# Side-chain substitutions in a nanobody against YhcF

The target is YhcF, a bacterial DNA-binding transcriptional regulator of the GntR family.

Target sequence: MKIEFDEKRPIYLQIMKAIKQEIATANLKKGDKLPSVREMAEILKVNPNTVQRAYQELEREQITYTQRGMGTFITNDVQKLKSLKKEMAIELVTFFVNEIKNLGFKTEEIIEIVKESLEREVK

Starting nanobody, numbered sequentially along the chain: QVQLVESGGGLVQAGGSLRLSCAASGFTSSSMIAAWYRQAPGKEREWVAAIFLSASLTKYADSVKGRFTISRDNAKNTVYLQMNSLKPEDTAVYYCYVYRGSAYWGQGTQVTVSA

Modelled complex:
């Protein structure tokens, strides 16, 4: 499902979340180079200051690092990237559990539904 | 060698639809973001749409919002532009853009919308 930028929420947070999702799916790997602030701003047609803020926050979270004159890169810290992926998965599970509990399913029923769904995917 | 090849252009009447494809070759993955641009005769190249390839976060130019949809098939290394409700003003050469360590451009595909 495709998601458009929500103009009512900070754009830099949406850019950060999108980059984290690219990392979680291994479309961006450790050591990969991000576009420069200027390049990313041109690709997304957003203010460069917004991209700069997103990149600064990603670096503050130690998801990226900057090499002066070379650019911004995804961290080589494999444990940090593993933790990020787990954090994002927990958010998805939490949302799922809350929604399905609102439908009146008990814990054991939820577990069985998830188990059956996973078994169909594996086949 | 990284190569981007656009296809799907052609001649269509106003109100019609076209689906453009951009097939990428010469790299395995790590392309995180793609975009479409267009250039009408005598005009500067204009940004049309962009997509994060995993996050599926999209953005559109105001002139195409609601009519065009950017999408991707990561298994095929292909990005698409579905163009509906086409207008004569959409007539242009459409270029695919991908970032992977640097910018890569396709050679373009012609879209012509007749009145």
């Amino acid at each position: 499902m495709k998601i458009e930028f929500d103009e009512k929420r900070p754009i830099y947070l949406q850019i950060m979340k999108a980059i984290k999702q690219e990392i979680a799916t291994a479309n961006l790997k450790k050591g990969d180079k991000l576009p420069s602030v200027r390049e990313m701003a041109e690709i997304l047609k957003v203010n460069p200051n917004t991209v700069q803020r997103a990149y600064q926050e990603l670096e503050r979270e130690q998801i990226t690092y900057t090499q002066r004159g070379m650019g911004t890169f995804i961290t080589n810290d494999v444990q940090k990237l593993k933790s990020l992926k787990k954090e994002m998965a927990i958010e998805l599970v939490t949302f799922f559990v809350n929604e399905i509990k609102n439908l009146g399913f008990k814990t054991e029923e939820i577990i069985e539904i998830v188990k059956e769904s996973l078994e169909r995917e594996v086949k | 060698q990284v190569q981007l090849v656009e296809s799907g252009g052609g001649l269509v009447q106003a109100g019609g639809s076209l689906r453009l494809s951009c097939a990428a070759s010469g790299f395995t993955s790590s392309s995180m973001i793609a975009a479409w641009y267009r250039q009408a005769p005598g005009k500067e190249r204009e940004w049309v749409a962009a997509i994060f390839l995993s996050a599926s976060l999209t953005k559109y130019a105001d002139s195409v919002k609601g009519r065009f949809t950017i999408s991707r098939d990561n298994a095929k290394n292909t990005v698409y532009l579905q163009m509906n409700s086409l207008k004569p003003e959409d007539t242009a050469v459409y270029y695919c853009y991908v970032y992977r360590g640097s910018a890569y451009w396709g050679q373009g595909t012609q879209v012509t919308v007749s009145a």

All structures and binding outcomes here are computer predictions, not measurements.

## Y99W

When Y99W is applied, contact with the target is predicted to strengthen. In the binder's CDR3, Tyr99 rests against the target's Leu34 and Pro35. Tryptophan keeps those contacts, reaches Glu39 and hydrogen-bonds to the Lys33 backbone. Its broader ring plausibly covers this loop more fully, and the variant becomes the parent.

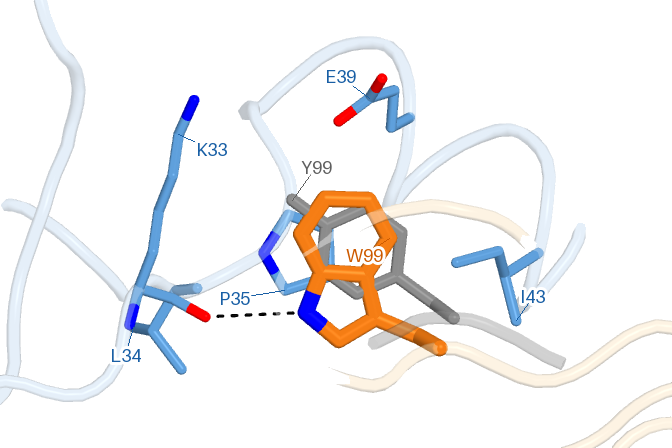
Y99W near target Lys33, Leu34, Pro35 and Glu39, with the old side chain gray, the new one orange and target residues blue. Here and below, any dashes link polar atoms that lie close in one sampled model; a bond that most other predictions lack is treated as absent in the text.

## K59I

If K59I is made, binding is likely to be far poorer. Lys59 in CDR2 lies against the target's Phe5 and Val46 and hydrogen-bonds to the backbone of Leu44 and Lys45. Isoleucine retains only the Phe5 contact. Losing lysine's reach and polar tip probably explains the drop, so Lys59 stays.

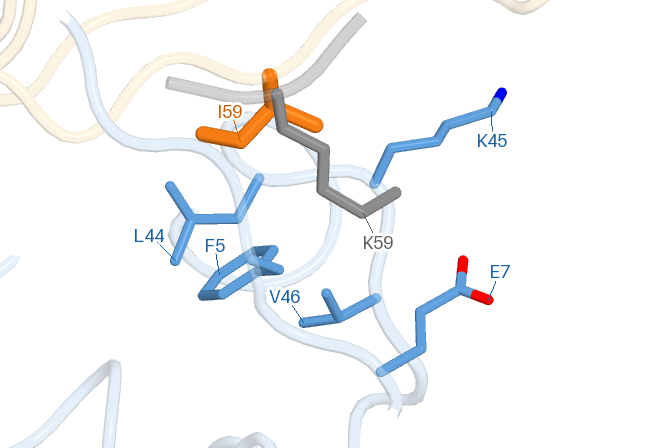
K59I beside target Phe5, Leu44, Lys45 and Val46.

## I33F

The predicted affinity conferred by I33F trails that of the parent by a wide margin. Ile33 in CDR1 nestles against the target's Ile43 and Leu44. The variant has no reliably modelled binding arrangement, so crowding by the ring is only a possible cause. Ile33 is kept.

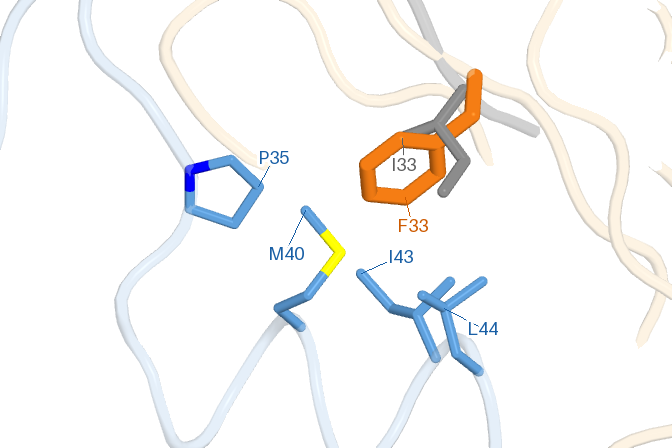
I33F with target Pro35, Met40, Ile43 and Leu44.

## W99V

The W99V form of the binder is expected to grip the target much less tightly. Valine touches the target's Pro35 and Ile43 but gives up Leu34, Glu39 and the hydrogen bond to Lys33. It seems too short to cover the loop, and Trp99 remains.

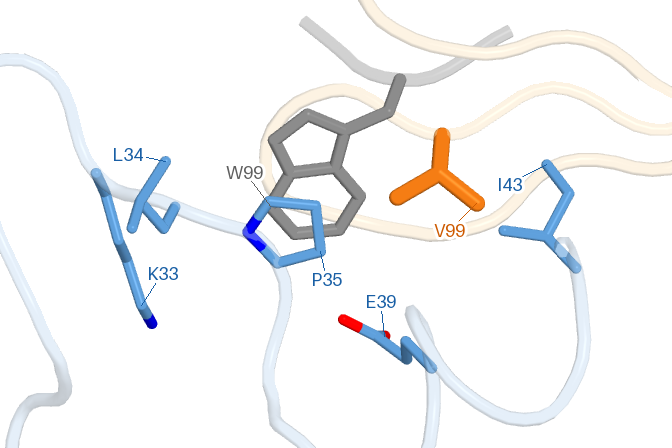
W99V near target Lys33, Leu34, Pro35, Glu39 and Ile43.

## S56G

As long as S56G is included, the binder is predicted to outbind the parent. Ser56 in CDR2 hydrogen-bonds to the backbone of the target's Met1 and Ile3, whereas glycine only grazes Ile3. The binder's Ser54 also loses a hydrogen bond to target Asn27.

These losses do not explain a gain. Glycine can adopt backbone angles that strain other residues, so it may relax the CDR2 turn. This variant becomes the parent.

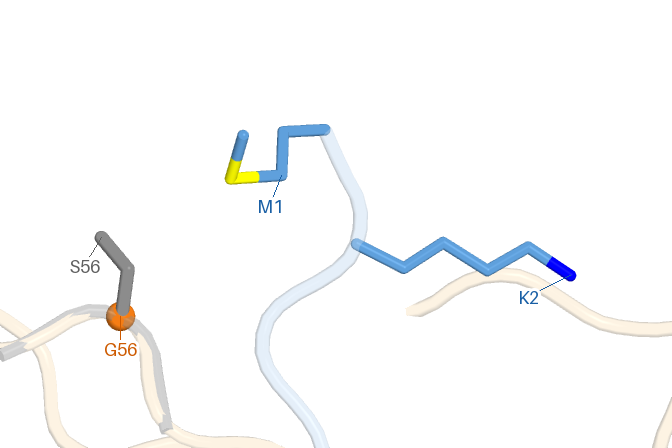
S56G beside target Met1 and Lys2.

## S30K

When S30K is applied, contact with the target should persist essentially unchanged. Ser30 in CDR1 brushes the target's Ala26 and Asn27, and lysine settles against Asn27. A flexible chain at the rim of an interface may add little, and the parent keeps serine.

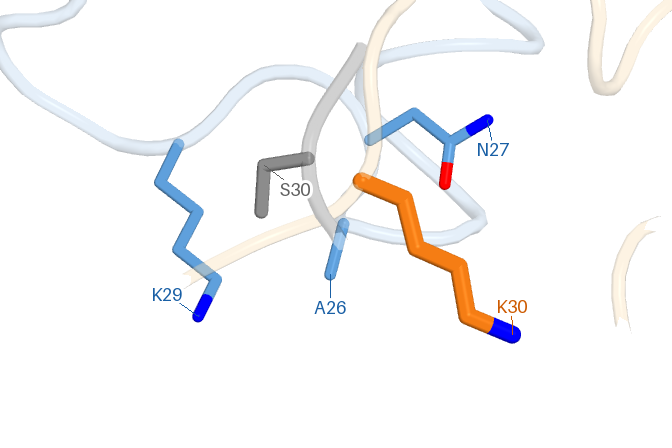
S30K near target Ala26, Asn27 and Lys29.

## T58I

If T58I is made, binding is likely to be poorer. The backbone of Thr58 in CDR2 pairs with the target's Ile3 and Phe5, and its side chain also hydrogen-bonds to the Ile3 backbone. Isoleucine touches Lys2 but, of those bonds, keeps only the backbone pairing with Ile3. Threonine's hydroxyl appears to help secure this segment, and Thr58 stays.

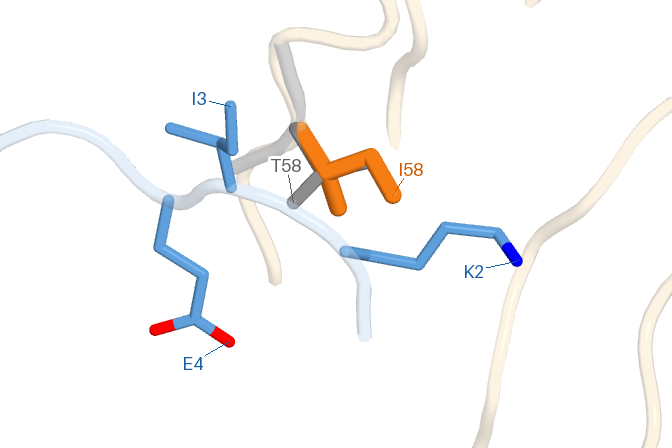
T58I alongside target Lys2, Ile3 and Glu4.

## G56T

The computed affinity conferred by G56T falls below the parent's. Threonine restores the hydrogen bonds to the target's Met1 and Ile3 that glycine lacks, and the binder's Ser54 regains Asn27. Serine and threonine thus both make these bonds yet trail glycine, suggesting that backbone freedom matters more here. Gly56 is retained.

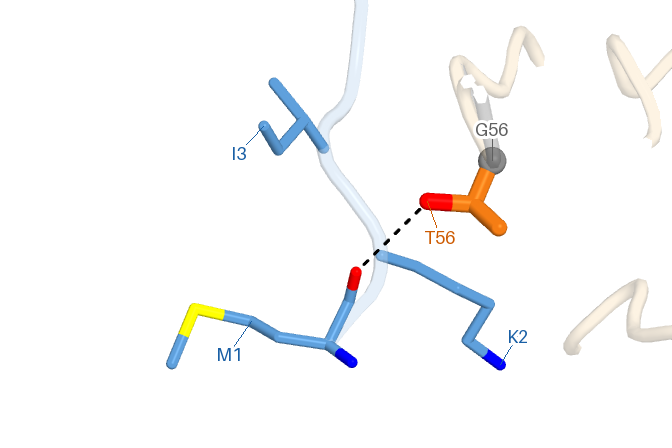
G56T with target Met1, Lys2 and Ile3.

## S31W

The S31W form is predicted to grip the target about as tightly as the parent. Position 31 in CDR1 hydrogen-bonds to the target's Asn27 through its own backbone, with either residue. Nearby contacts shift, but the ring finds no partner and probably points away. Ser31 stays.

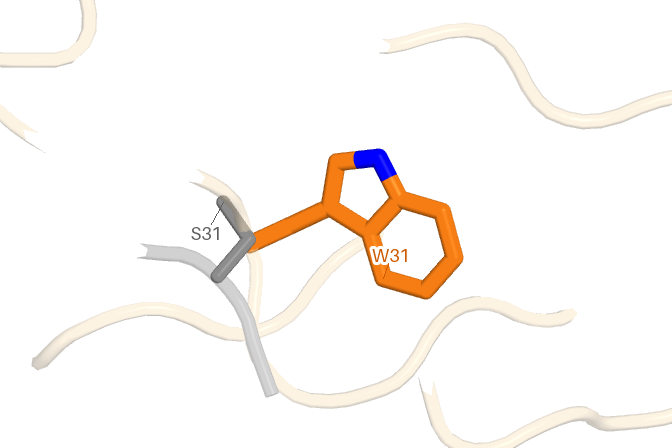
S31W, with no target residue close enough to be drawn.

## S31D

With S31D included, the binder is expected to underperform the parent. Aspartate loses serine's backbone bond to the target's Asn27 and only skims that residue and Glu22, although the binder's Ser30 picks up a bond to Asn27. Since tryptophan is tolerated, negative charge near Glu22 is a likelier problem than size. The substitution is dropped.

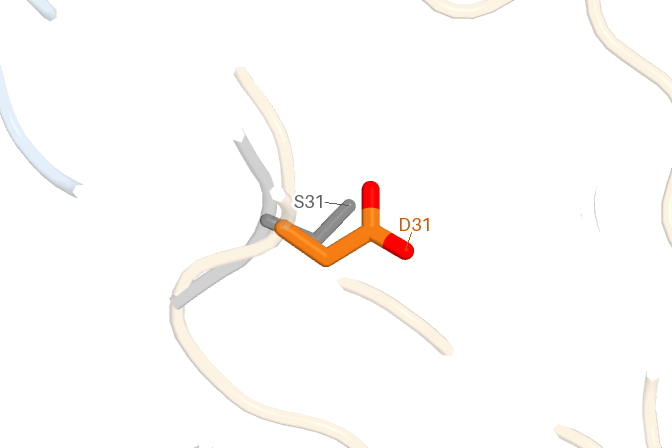
S31D, with no target residue near enough to show.

## L57F

When L57F is applied, contact with the target should weaken sharply. Leu57 in CDR2 fits among the target's Ile3, Glu4, Phe5, Gln14 and Ala18. Phenylalanine trades Glu4 and Gln14 for Lys17 and Gln21, while the binder's Thr58 loses its side-chain bond to Ile3. The rigid ring seems to fit differently and disturb its neighbor, so Leu57 remains.

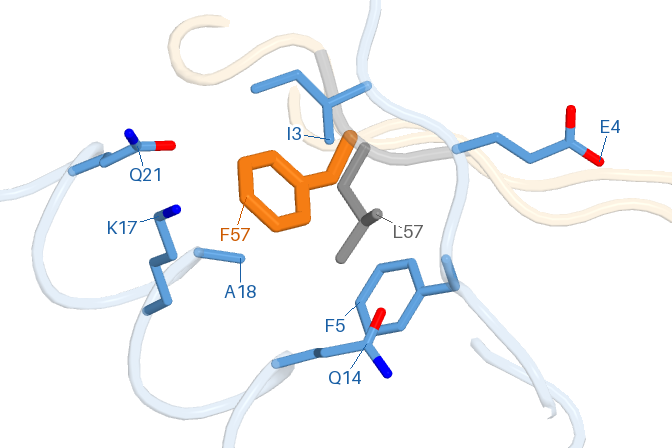
L57F among target Ile3, Glu4, Phe5, Gln14, Lys17, Ala18 and Gln21.

## I33Y

If I33Y is made, binding is likely to be much poorer. As with phenylalanine, no dependable placement on the target emerges. The shared result suggests that the space isoleucine fills beside the target's Ile43 and Leu44 cannot take an aromatic ring. Ile33 stays.

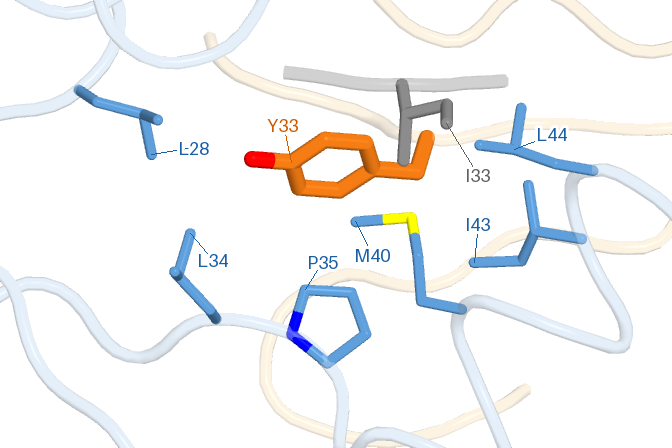
I33Y near target Leu34, Pro35, Met40, Ile43 and Leu44.

## M32F

The predicted affinity conferred by M32F exceeds that of the parent. Met32 in CDR1 contacts the target's Glu22, Leu28, Leu34 and Pro35. Phenylalanine keeps these and adds Asn27 and Met40, while the binder's Phe52 gives up Met40. The ring appears to fill this largely hydrophobic hollow more completely, and the variant becomes the parent.

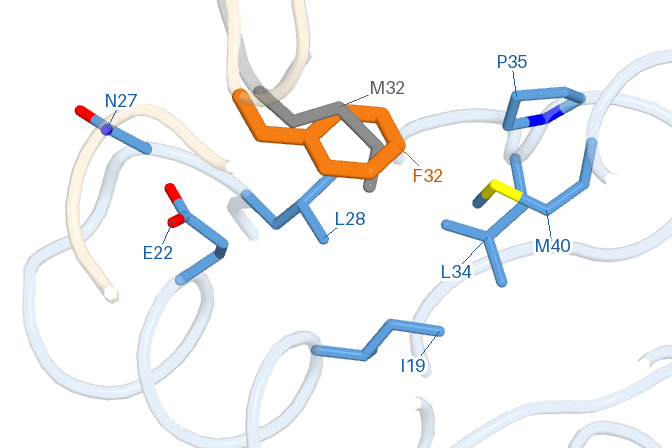
M32F among target Glu22, Asn27, Leu28, Leu34, Pro35 and Met40.

## W99Y

The W99Y form is expected to hold the target about as tightly as the parent. Tyrosine keeps the target's Leu34 and Pro35, loses Glu39 and hydrogen-bonds to the backbone of Leu34 instead of Lys33.

The original Tyr99 lacked that bond, which may explain why tryptophan's earlier advantage fades now that Gly56 and Phe32 are present. A residue's value can depend on the rest of the binder. Trp99 is kept.

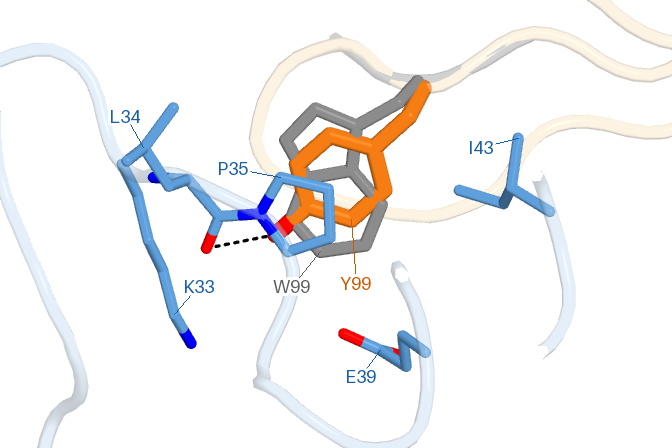
W99Y beside target Lys33, Leu34, Pro35 and Glu39.

## A50S

As long as A50S is included, the binder should track the parent closely. Ala50 in CDR2 touches the target's Ile43, and serine adds a hydrogen bond to that residue's backbone. The bond may merely repay the cost of stripping water from the hydroxyl. Ala50 remains.

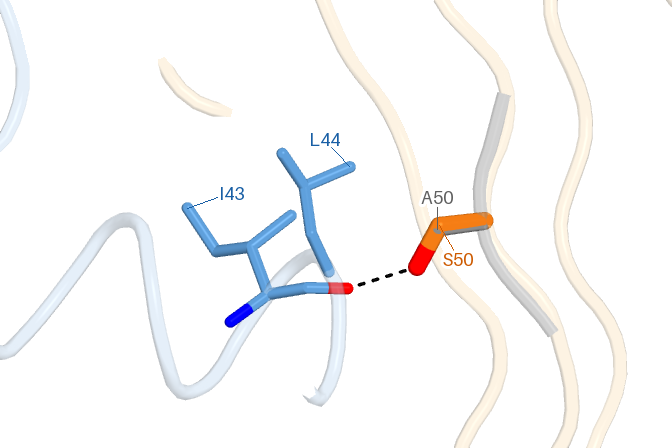
A50S next to target Ile43 and Leu44.

## F32N

When F32N is applied, contact with the target is predicted to weaken greatly. Asparagine retains the target's Glu22 and Leu28 but loses Asn27, Leu34, Pro35 and Met40. A short polar side chain probably leaves the hollow underfilled, so Phe32 stays.

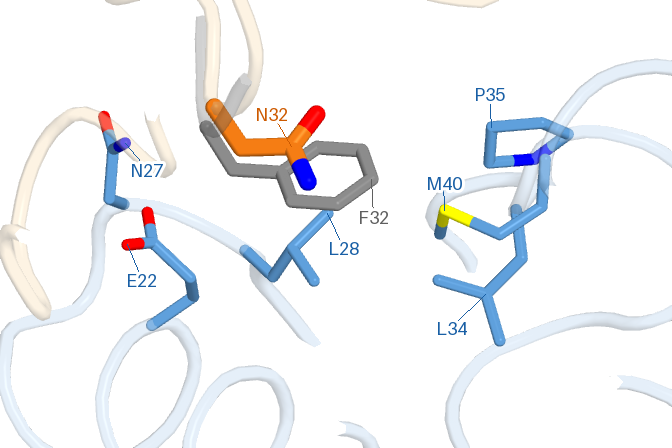
F32N with target Glu22, Asn27, Leu28, Leu34, Pro35 and Met40.

## The final design

The best design carries Y99W, S56G and M32F. It is predicted to bind far better than the starting nanobody, and its interface is modelled with confidence.

Final sequence: QVQLVESGGGLVQAGGSLRLSCAASGFTSSSFIAAWYRQAPGKEREWVAAIFLSAGLTKYADSVKGRFTISRDNAKNTVYLQMNSLKPEDTAVYYCYVWRGSAYWGQGTQVTVSA

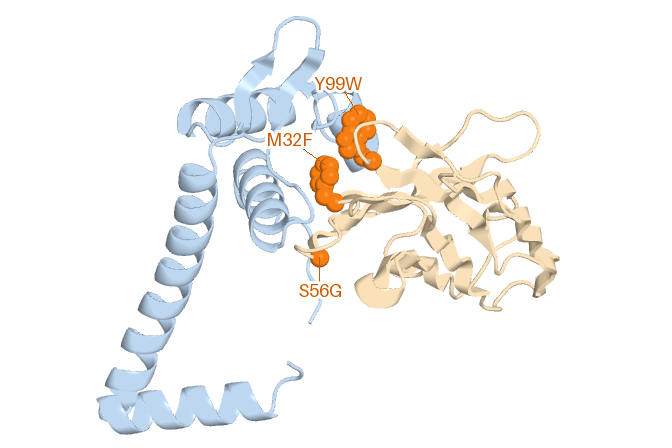
The final complex, with the target pale blue, the binder pale orange and the side chains that differ from the start as orange spheres.

## What this target wants from a binder

The predictions favor aromatic residues at binder positions 32 and 99. Phe32 fills the hollow lined by the target's Leu28, Leu34 and Met40, while tryptophan at 99, or tyrosine in the final background, covers Leu34 and Pro35. Asparagine at 32 and valine at 99 are costly. Positions 33 and 57 instead favor the aliphatic isoleucine and leucine, and the aromatic replacements tried there are best avoided.

In CDR2, the predictions favor glycine at 56 over serine or threonine. They also favor Thr58 and Lys59, whose polar groups reach the target's backbone, over isoleucine. The binder's Trp47, Phe52 and residues 53 to 55 also hold the modelled interface around the target's Ile43 and Glu22, though no variant tests them.

Positions 30, 31 and 50 tolerate lysine, tryptophan and serine, respectively, without predicted gain, while aspartate at 31 is disfavored. Across these variants, a fitting shape is a better guide to predicted binding than an extra hydrogen bond alone.